The binder covers a patch of its target, a BPTI/Kunitz inhibitor domain-containing protein from Amblyomma ticks, where strands present leucine, valine and tyrosine side chains. Loops and helices around them add tryptophans and charged residues. The binder is a 94-residue minibinder with three helices and three strands. Every structure and binding effect described here is computed, and none has been measured.

Target sequence: MKFLAIALLWCWGARALFWKLLYKKSTSDIAGAVLEVGGEVASTEASNWPRRYSPEDCETEERLVGKYCSPYLERRYFFNRTTEKCVLFIPERCENDYDRGNNFPNRKVCMRTCMKESPCLKSRWGNTTGTVDGYTYYAKSDLCLKVKYKSRAEFWPKANRFPTEKDCYDTCAPEIVPKGWPGK

Starting binder, the first running best: MERIKKLAEILNRAAELYQEKSYKEAFEYLKRNVKDIEDLEPLRLVNALIDLIENPSPDEKLEVFEEGEGLVIVVVVTDDEGNKLEKRFKLKLA

Computed backbone of the complex, before any changes:
Amino acid sequence: MKFLAIALLWCWGARALFWKLLYKKSTSDIAGAVLEVGGEVASTEASNWPRRYSPEDCETEERLVGKYCSPYLERRYFFNRTTEKCVLFIPERCENDYDRGNNFPNRKVCMRTCMKESPCLKSRWGNTTGTVDGYTYYAKSDLCLKVKYKSRAEFWPKANRFPTEKDCYDTCAPEIVPKGWPGK
Amino acid sequence: MERIKKLAEILNRAAELYQEKSYKEAFEYLKRNVKDIEDLEPLRLVNALIDLIENPSPDEKLEVFEEGEGLVIVVVVTDDEGNKLEKRFKLKLA
Repeated sequence: MKFLAIALLWCWGARALFWKLLYKKSTSDIAGAVLEVGGEVASTEASNWPRRYSPEDCETEERLVGKYCSPYLERRYFFNRTTEKCVLFIPERCENDYDRGNNFPNRKVCMRTCMKESPCLKSRWGNTTGTVDGYTYYAKSDLCLKVKYKSRAEFWPKANRFPTEKDCYDTCAPEIVPKGWPGK
Repeated sequence: MERIKKLAEILNRAAELYQEKSYKEAFEYLKRNVKDIEDLEPLRLVNALIDLIENPSPDEKLEVFEEGEGLVIVVVVTDDEGNKLEKRFKLKLA
């Protein structure tokens, strides 16, 4: 293992990427990201209010539309009632009223709206003396993280603990092959 | 060392493509330049980077190092008790 490379990348590579992206985000793109969350683009008095997301949106048929017609590619989410989890899709059509119904601007909104009672939203951190390997889904970062647990720890479906990384992603993370993407 | 610098350049370019053009163009660029990402890991990596850009958090940081013939990107999350937890993305340059 080459720990020296870690330090150099922190100063030059990944940290430069991180700072560059954060700097751009903090100046102009933060406002852009906020504008893409909810219905603020539709500029009437009512349209300056964020879209209200409700559990009823999760129960309707998915609306596979977006803000951009073509050539733009964006990512949006819908809730799949059968699998009970959010699904990433890439819109191929646009509508002026794209941001309604079972169609969400990002993963966090979809999960907060449609998966609010899911154990997936409550990460289960480990114990320093744990002896059993497991994984927990961290919704904030959309990552399954390896954790050590005590042997009595409860696993899925009772809690956000999984024996394998694959089970963790398959259960809690949005579908990783975007709907509308050409196959492999 | 040079592989880590090359990976950083690839990730910077993919991030630029995402901000200037599209998610698809960024992902396709990454697929062309990083080997052994034909499974599900590249989509998770791209989404993790986008989330870090859109919602930076002091409890997350990114580290990169070499292991054998490959590279590892590690996202480190610090929990409420100060423990560091990791998600590792294993990859190779094309």

## Variant 1

What happens when the binder takes E54W+E63Y+K87L?

The combination is predicted to weaken binding greatly. In the starting binder, Glu54 on helix 3 forms a salt bridge with target Arg75, while Glu63 on strand 1 only grazes target Ile6. Lys87 on strand 3 lies against the target's Leu143 and Tyr169 and pairs with its Glu165. The variant cannot be placed reliably. Losing both charge pairs is a plausible cause, though no edit is isolated.

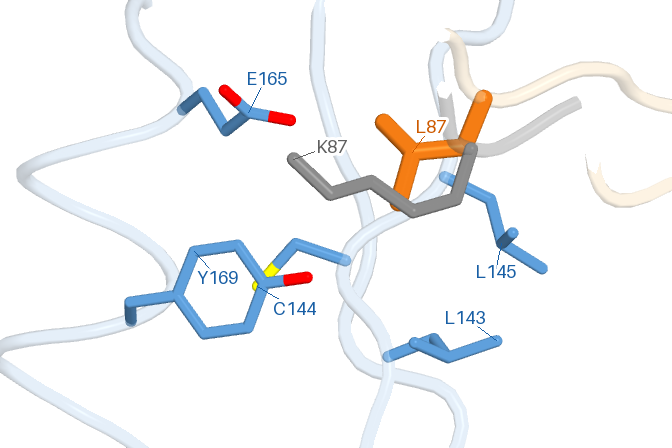
K87L is shown near target Leu143, Glu165 and Tyr169, with the old side chain gray, the new one orange and target residues blue. Dashes in these pictures mark polar contacts in a single prediction; a bond that most other predictions lack is treated as absent in the text.

## Variant 2

How does N55G+V64E compare with the start?

It is predicted to weaken binding. The binder's loop residue Asn55 brushes target Lys108, and its Val64 on strand 1 rests on target Leu9. No dependable pose emerges after the edits. Glutamate may suit a leucine neighbour poorly, or glycine may loosen the loop.

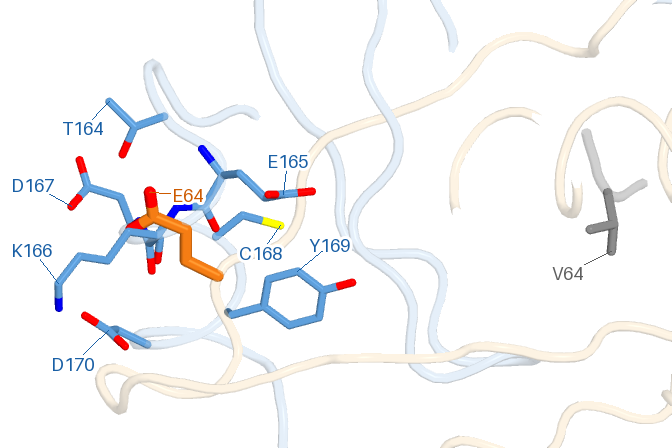
V64E is overlaid on the earlier pose, with target Glu165, Lys166 and Tyr169 drawn.

## Variant 3

What does L85M+K87D do on strand 3?

Together these edits are predicted to weaken binding. Binder Leu85 normally sits against target Trp125 and Val147, and methionine keeps that position nonpolar. Aspartate at 87, however, puts a negative charge where lysine pairs with target Glu165. Repulsion is a reasonable inference, although the new pose is too uncertain to show it.

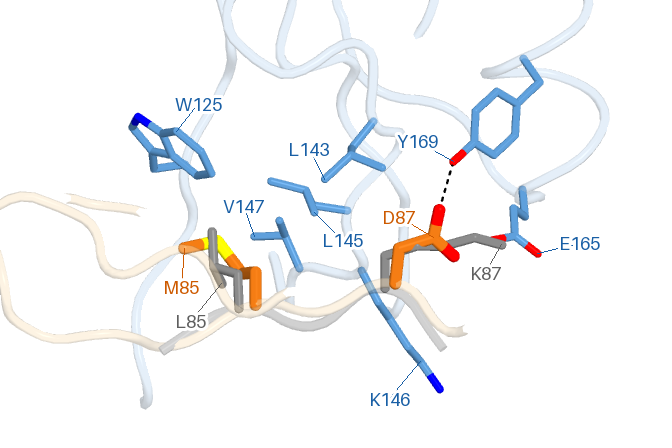
L85M+K87D appears with target Trp125, Leu143, Val147 and Glu165.

## Variant 4

How does the binder respond to L62Y+K87Y?

Predicted binding stays about the same, so the start remains the running best. Position 62 on strand 1 makes no lasting target contact with either side chain. The binder adopts a different pose, in which its Tyr87 leans on target Leu145 and hydrogen-bonds to the backbone of target Lys146. These contacts may offset the lost salt bridge to target Glu165.

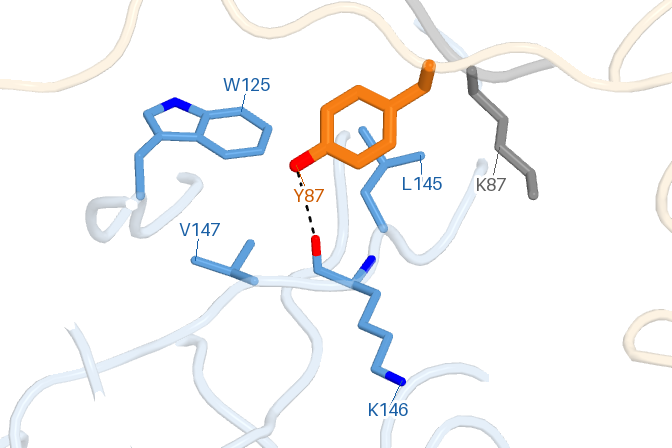
K87Y is shown in the new pose with target Trp125, Leu145, Lys146 and Val147.

## Variant 5

What follows from L43F+E60N?

The pair is predicted to weaken binding. Before the edits, binder Leu43 on helix 3 nestles against target Ile176 and Pro178, and binder Glu60 on strand 1 hydrogen-bonds to target Ser141. Afterwards the binder's placement is uncertain. Phenylalanine may crowd the leucine's site, or the shorter, neutral asparagine may serve its polar neighbourhood less well.

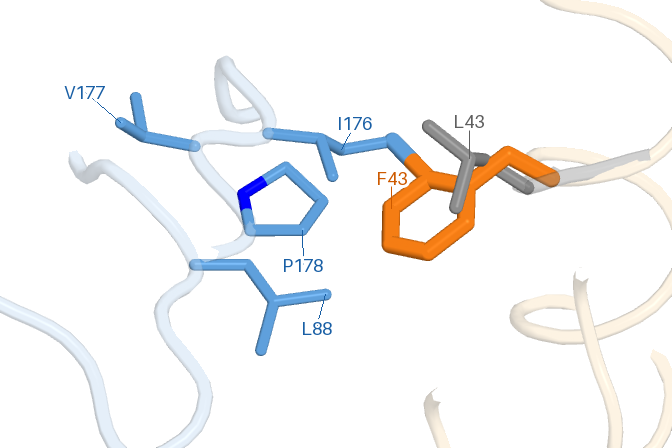
L43F is drawn with target Ile176, Val177 and Pro178.

## Variant 6

What is the effect of S57D+L85F?

This variant is predicted to strengthen binding and becomes the running best. Ser57, in a binder loop, only skims target Lys140, whereas Asp57 forms a salt bridge with it and a hydrogen bond with target Tyr138. On strand 3, Phe85 keeps leucine's target partners, Trp125 and Val147.

As the pose shifts, binder Leu43 reaches target Val177 and binder Asn55 settles against target Lys108. Binder Lys24 leaves target Trp181, and binder Asp59 gives up its own bridge to Lys140. A better placed acid, a broader nonpolar side chain or both could explain the gain.

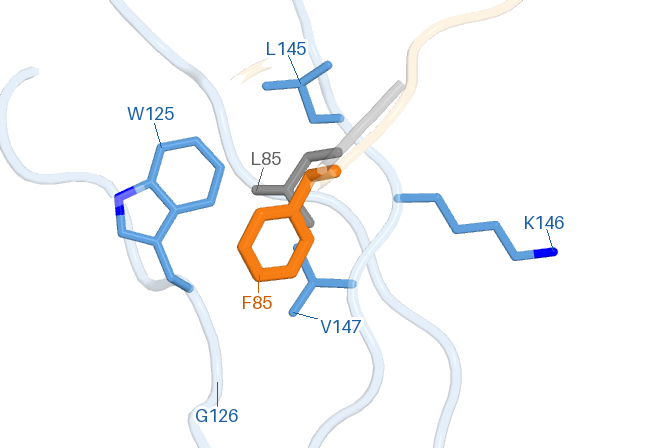
L85F is shown beside target Trp125, Leu145 and Val147.

## Variant 7

With S57D+L85F carried forward, what does Q19E+L52M do?

It leaves predicted binding essentially unchanged and is not kept. On helix 1, Gln19 touches target Leu22, while Glu19 meets target Ala16 in a shifted pose. Position 52 on helix 3 has no consistent partner either way. Binder Phe65 picks up target Met1, but the recent contacts with target Val177 and Lys108 lapse, perhaps an even trade.

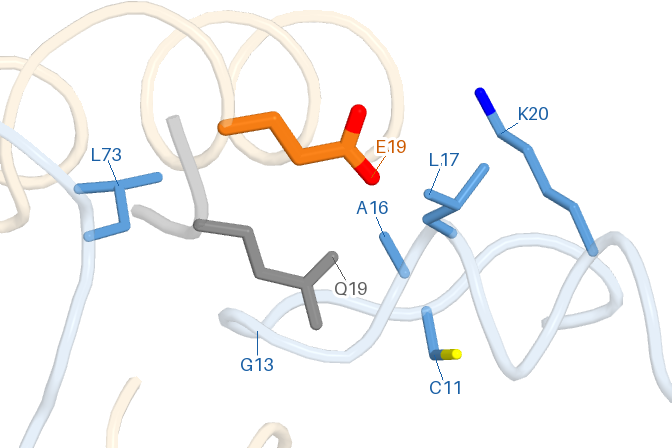
Q19E is shown in the new pose with target Ala16, Leu17 and Lys20.

## Variant 8

How does A15S+Y23R+V64A fare?

These edits are predicted to weaken binding. Binder Tyr23 on helix 2 hydrogen-bonds to target Arg75 and lies against target Ile90 and Trp181, and Arg23 holds none of these contacts. On helix 1, serine at 15 exchanges alanine's target partners, Phe18 and Leu22, for Leu17. Binder Val64 is now unengaged, and Ala64 merely grazes target Leu4. Reduced nonpolar packing may be responsible, but it cannot be pinned on one edit.

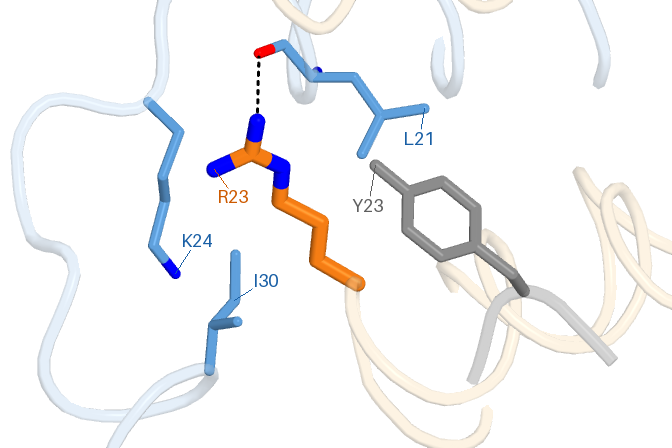
Y23R is shown in the new pose with target Leu21, Lys24 and Ile30.

## Variant 9

What comes of E63F+E86D, on strands 1 and 3?

The prediction is that binding weakens. In the running best, Glu63 has no regular target partner, and Glu86 only brushes target Leu145 and Lys146. The variant has no trustworthy pose, and these sparse contacts do not explain the loss.

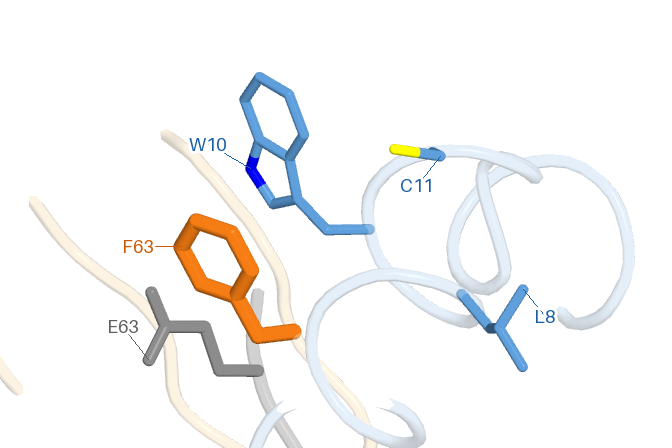
E63F appears with target Leu8, Trp10 and Cys11.

## Variant 10

Where does E20I+D79E+F85D leave the design?

It is predicted to weaken binding sharply. Binder Glu20 on helix 1 has no stable target contact, but Asp79 on strand 2 and Phe85 on strand 3 both press against target Trp125, and Phe85 also meets target Val147. The variant cannot be positioned with confidence. Aspartate at 85 is the likeliest culprit, since holding a charge against nonpolar groups costs it favorable contact with water, although the other edits may contribute.

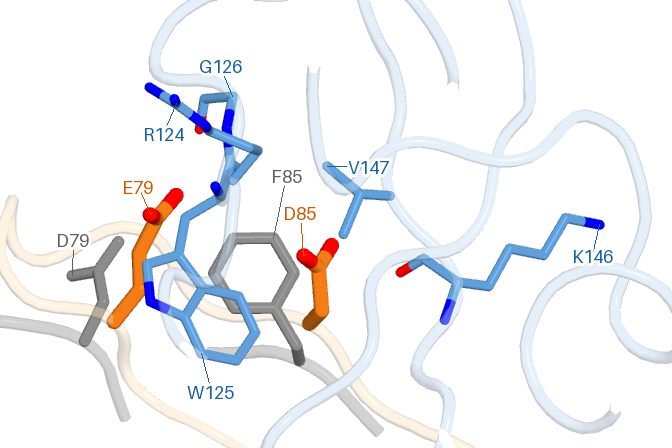
D79E+F85D is overlaid on the earlier pose near target Trp125, Gly126 and Val147.

## Variant 11

What if strand 1 takes E60Y+L62E+F65M?

Binding is predicted to weaken. Binder Glu60 rests on target Tyr138 and hydrogen-bonds to target Ser141, whereas Tyr60, in a shifted pose, simply leans on Ser141. Binder position 62 stays unengaged, and Met65 makes only a glancing contact with target Phe3 where Phe65 has no steady one. The edits seem to give up contacts for little return, though no single cause is established.

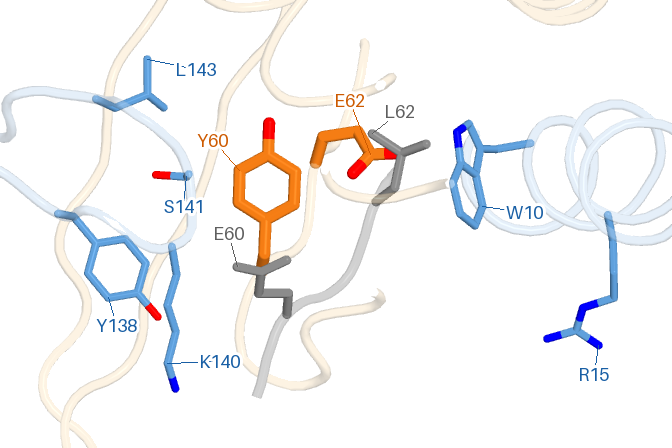
E60Y+L62E is drawn with target Tyr138, Lys140, Ser141 and Leu143.

## Variant 12

How does E54F+E81D affect binding?

It is predicted to weaken binding by a wide margin. The binder's loop residue Glu81 has no persistent target contact, while phenylalanine at 54 cannot keep the salt bridge to target Arg75. No reliable pose results. As in variant 1, an aromatic replacement for Glu54 accompanies a large loss, which suggests that this acid matters in these designs.

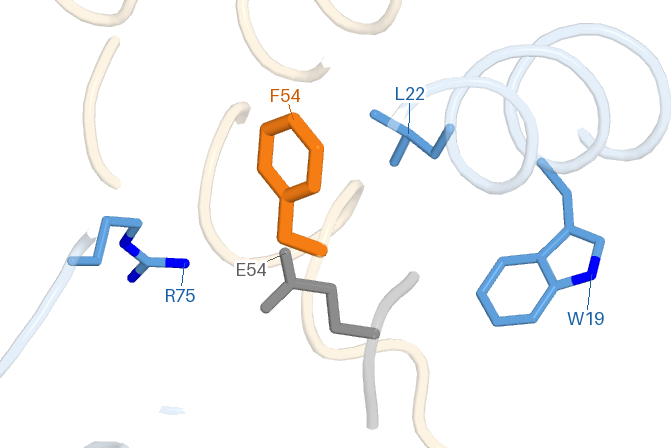
E54F is overlaid on the earlier pose with target Trp19, Leu22 and Arg75.

## Variant 13

What should be expected of Y23Q+E60V?

Predicted binding holds roughly level, and the running best stays. Binder Gln23 loses tyrosine's contacts with target Arg75, Ile90 and Trp181. Binder Val60 cannot make glutamate's hydrogen bond, but it fits against target Lys140 and Ser141 as the pose shifts. The contacts do not readily explain why so much loss is tolerated, and the result cautions against blaming variant 8 on the removal of Tyr23 alone.

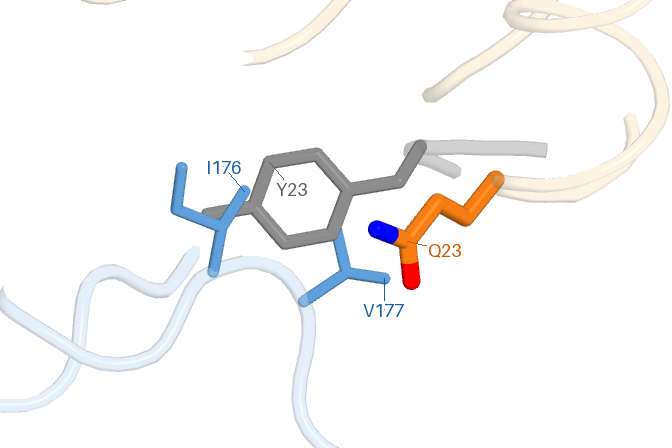
Y23Q is shown in the new pose with target Ile176 and Val177.

## Variant 14

What results from D57P+K87V?

These two edits are predicted to weaken binding severely. Proline removes the binder carboxylate that engages target Tyr138 and Lys140, and it constrains the loop's backbone. Valine lacks the reach and charge with which Lys87 meets target Leu143 and Glu165. The new pose is unresolved, but losing charge pairs at both sites plausibly accounts for the drop.

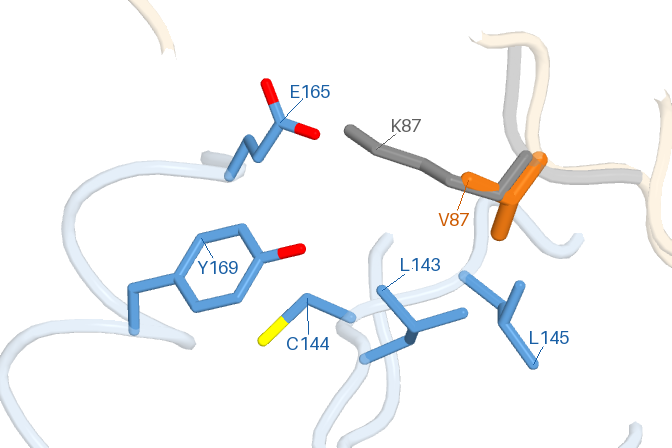
K87V is overlaid on the earlier pose near target Leu143, Glu165 and Tyr169.

## Variant 15

How does V75F+F85L compare with the running best?

It is predicted to strengthen binding greatly, and both edits are carried forward. Val75 on strand 2 reaches only target Leu143, whereas Phe75 spreads across the target's Tyr138, Ser141, Leu143 and Leu145. Leucine, restored at 85, keeps target Trp125 and Val147 and adds Leu145.

The pose shifts, and binder Asp51 trades salt bridges with target Arg75 and Arg107 for ones with Lys108 and Lys140, plus a hydrogen bond to target Ser141. Because the start already has Leu85, fuller coverage of the nonpolar strand surface by Phe75 is the more likely source of the gain, though it is never tested alone.

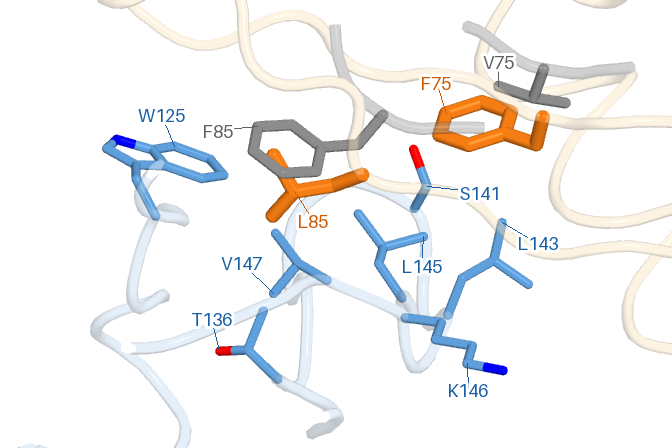
V75F+F85L appears with target Trp125, Ser141, Leu143, Leu145 and Val147.

## Variant 16

What does E20D+F27Y+L52M do to that design?

The set is predicted to strengthen binding and becomes the running best. On helix 2, Phe27 has no steady partner at this stage, while Tyr27 lies against target Trp181. Binder positions 20 and 52 make no sustained target contact before or after. With a shift in pose, binder Phe89 gains target Leu143, and binder Asp51 loses its hydrogen bond to target Ser141. The aromatic contact may explain the improvement, but indirect effects of the other edits remain possible.

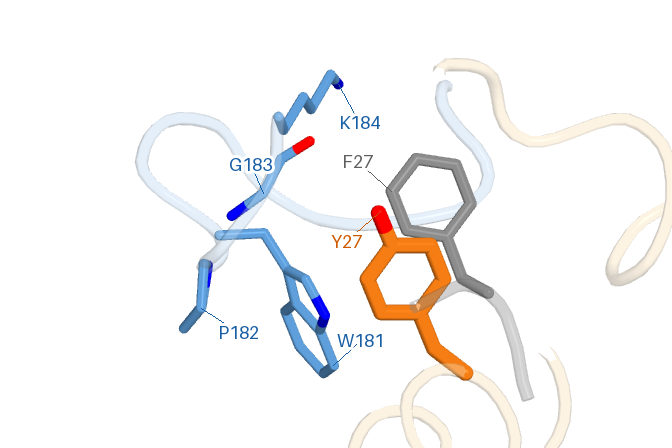
F27Y is shown with target Trp181, Pro182, Gly183 and Lys184.

## What the target wants

Variant 16 is the best design overall, predicted to bind far more strongly than the start and modelled with a confident interface. It carries E20D+F27Y+L52M+S57D+V75F.

Final sequence: MERIKKLAEILNRAAELYQDKSYKEAYEYLKRNVKDIEDLEPLRLVNALIDMIENPDPDEKLEVFEEGEGLVIVFVVTDDEGNKLEKRFKLKLA

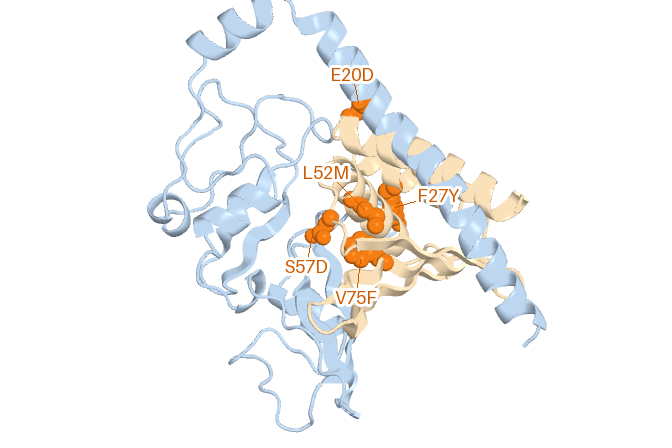
The whole final complex shows the target in pale blue and the binder in pale orange, with side chains that differ from the start as orange spheres.

The predictions favor nonpolar coverage of the target's Trp125, Tyr138, Leu143, Leu145 and Val147. The binder supplies it with phenylalanine at 75, valine at 77 and leucine at 85, where phenylalanine is also accommodated. On helix 2, they favor the design with tyrosine at 27 against target Trp181, while Tyr23 appears more replaceable.

Around that core, they favor complementary charges: binder Asp51 and Glu60 toward target Lys140, and binder Lys87 toward target Glu165, although tyrosine at 87 is tolerated in another pose. Acids at binder positions 54 and 57 also belong to the best designs, even though their earlier salt bridges are absent from the final interface.

Because every variant combines edits, the warnings are inferences. The predictions disfavor an acid at binder position 85, an aromatic at 54, proline at 57, and an acidic or purely aliphatic side chain at 87.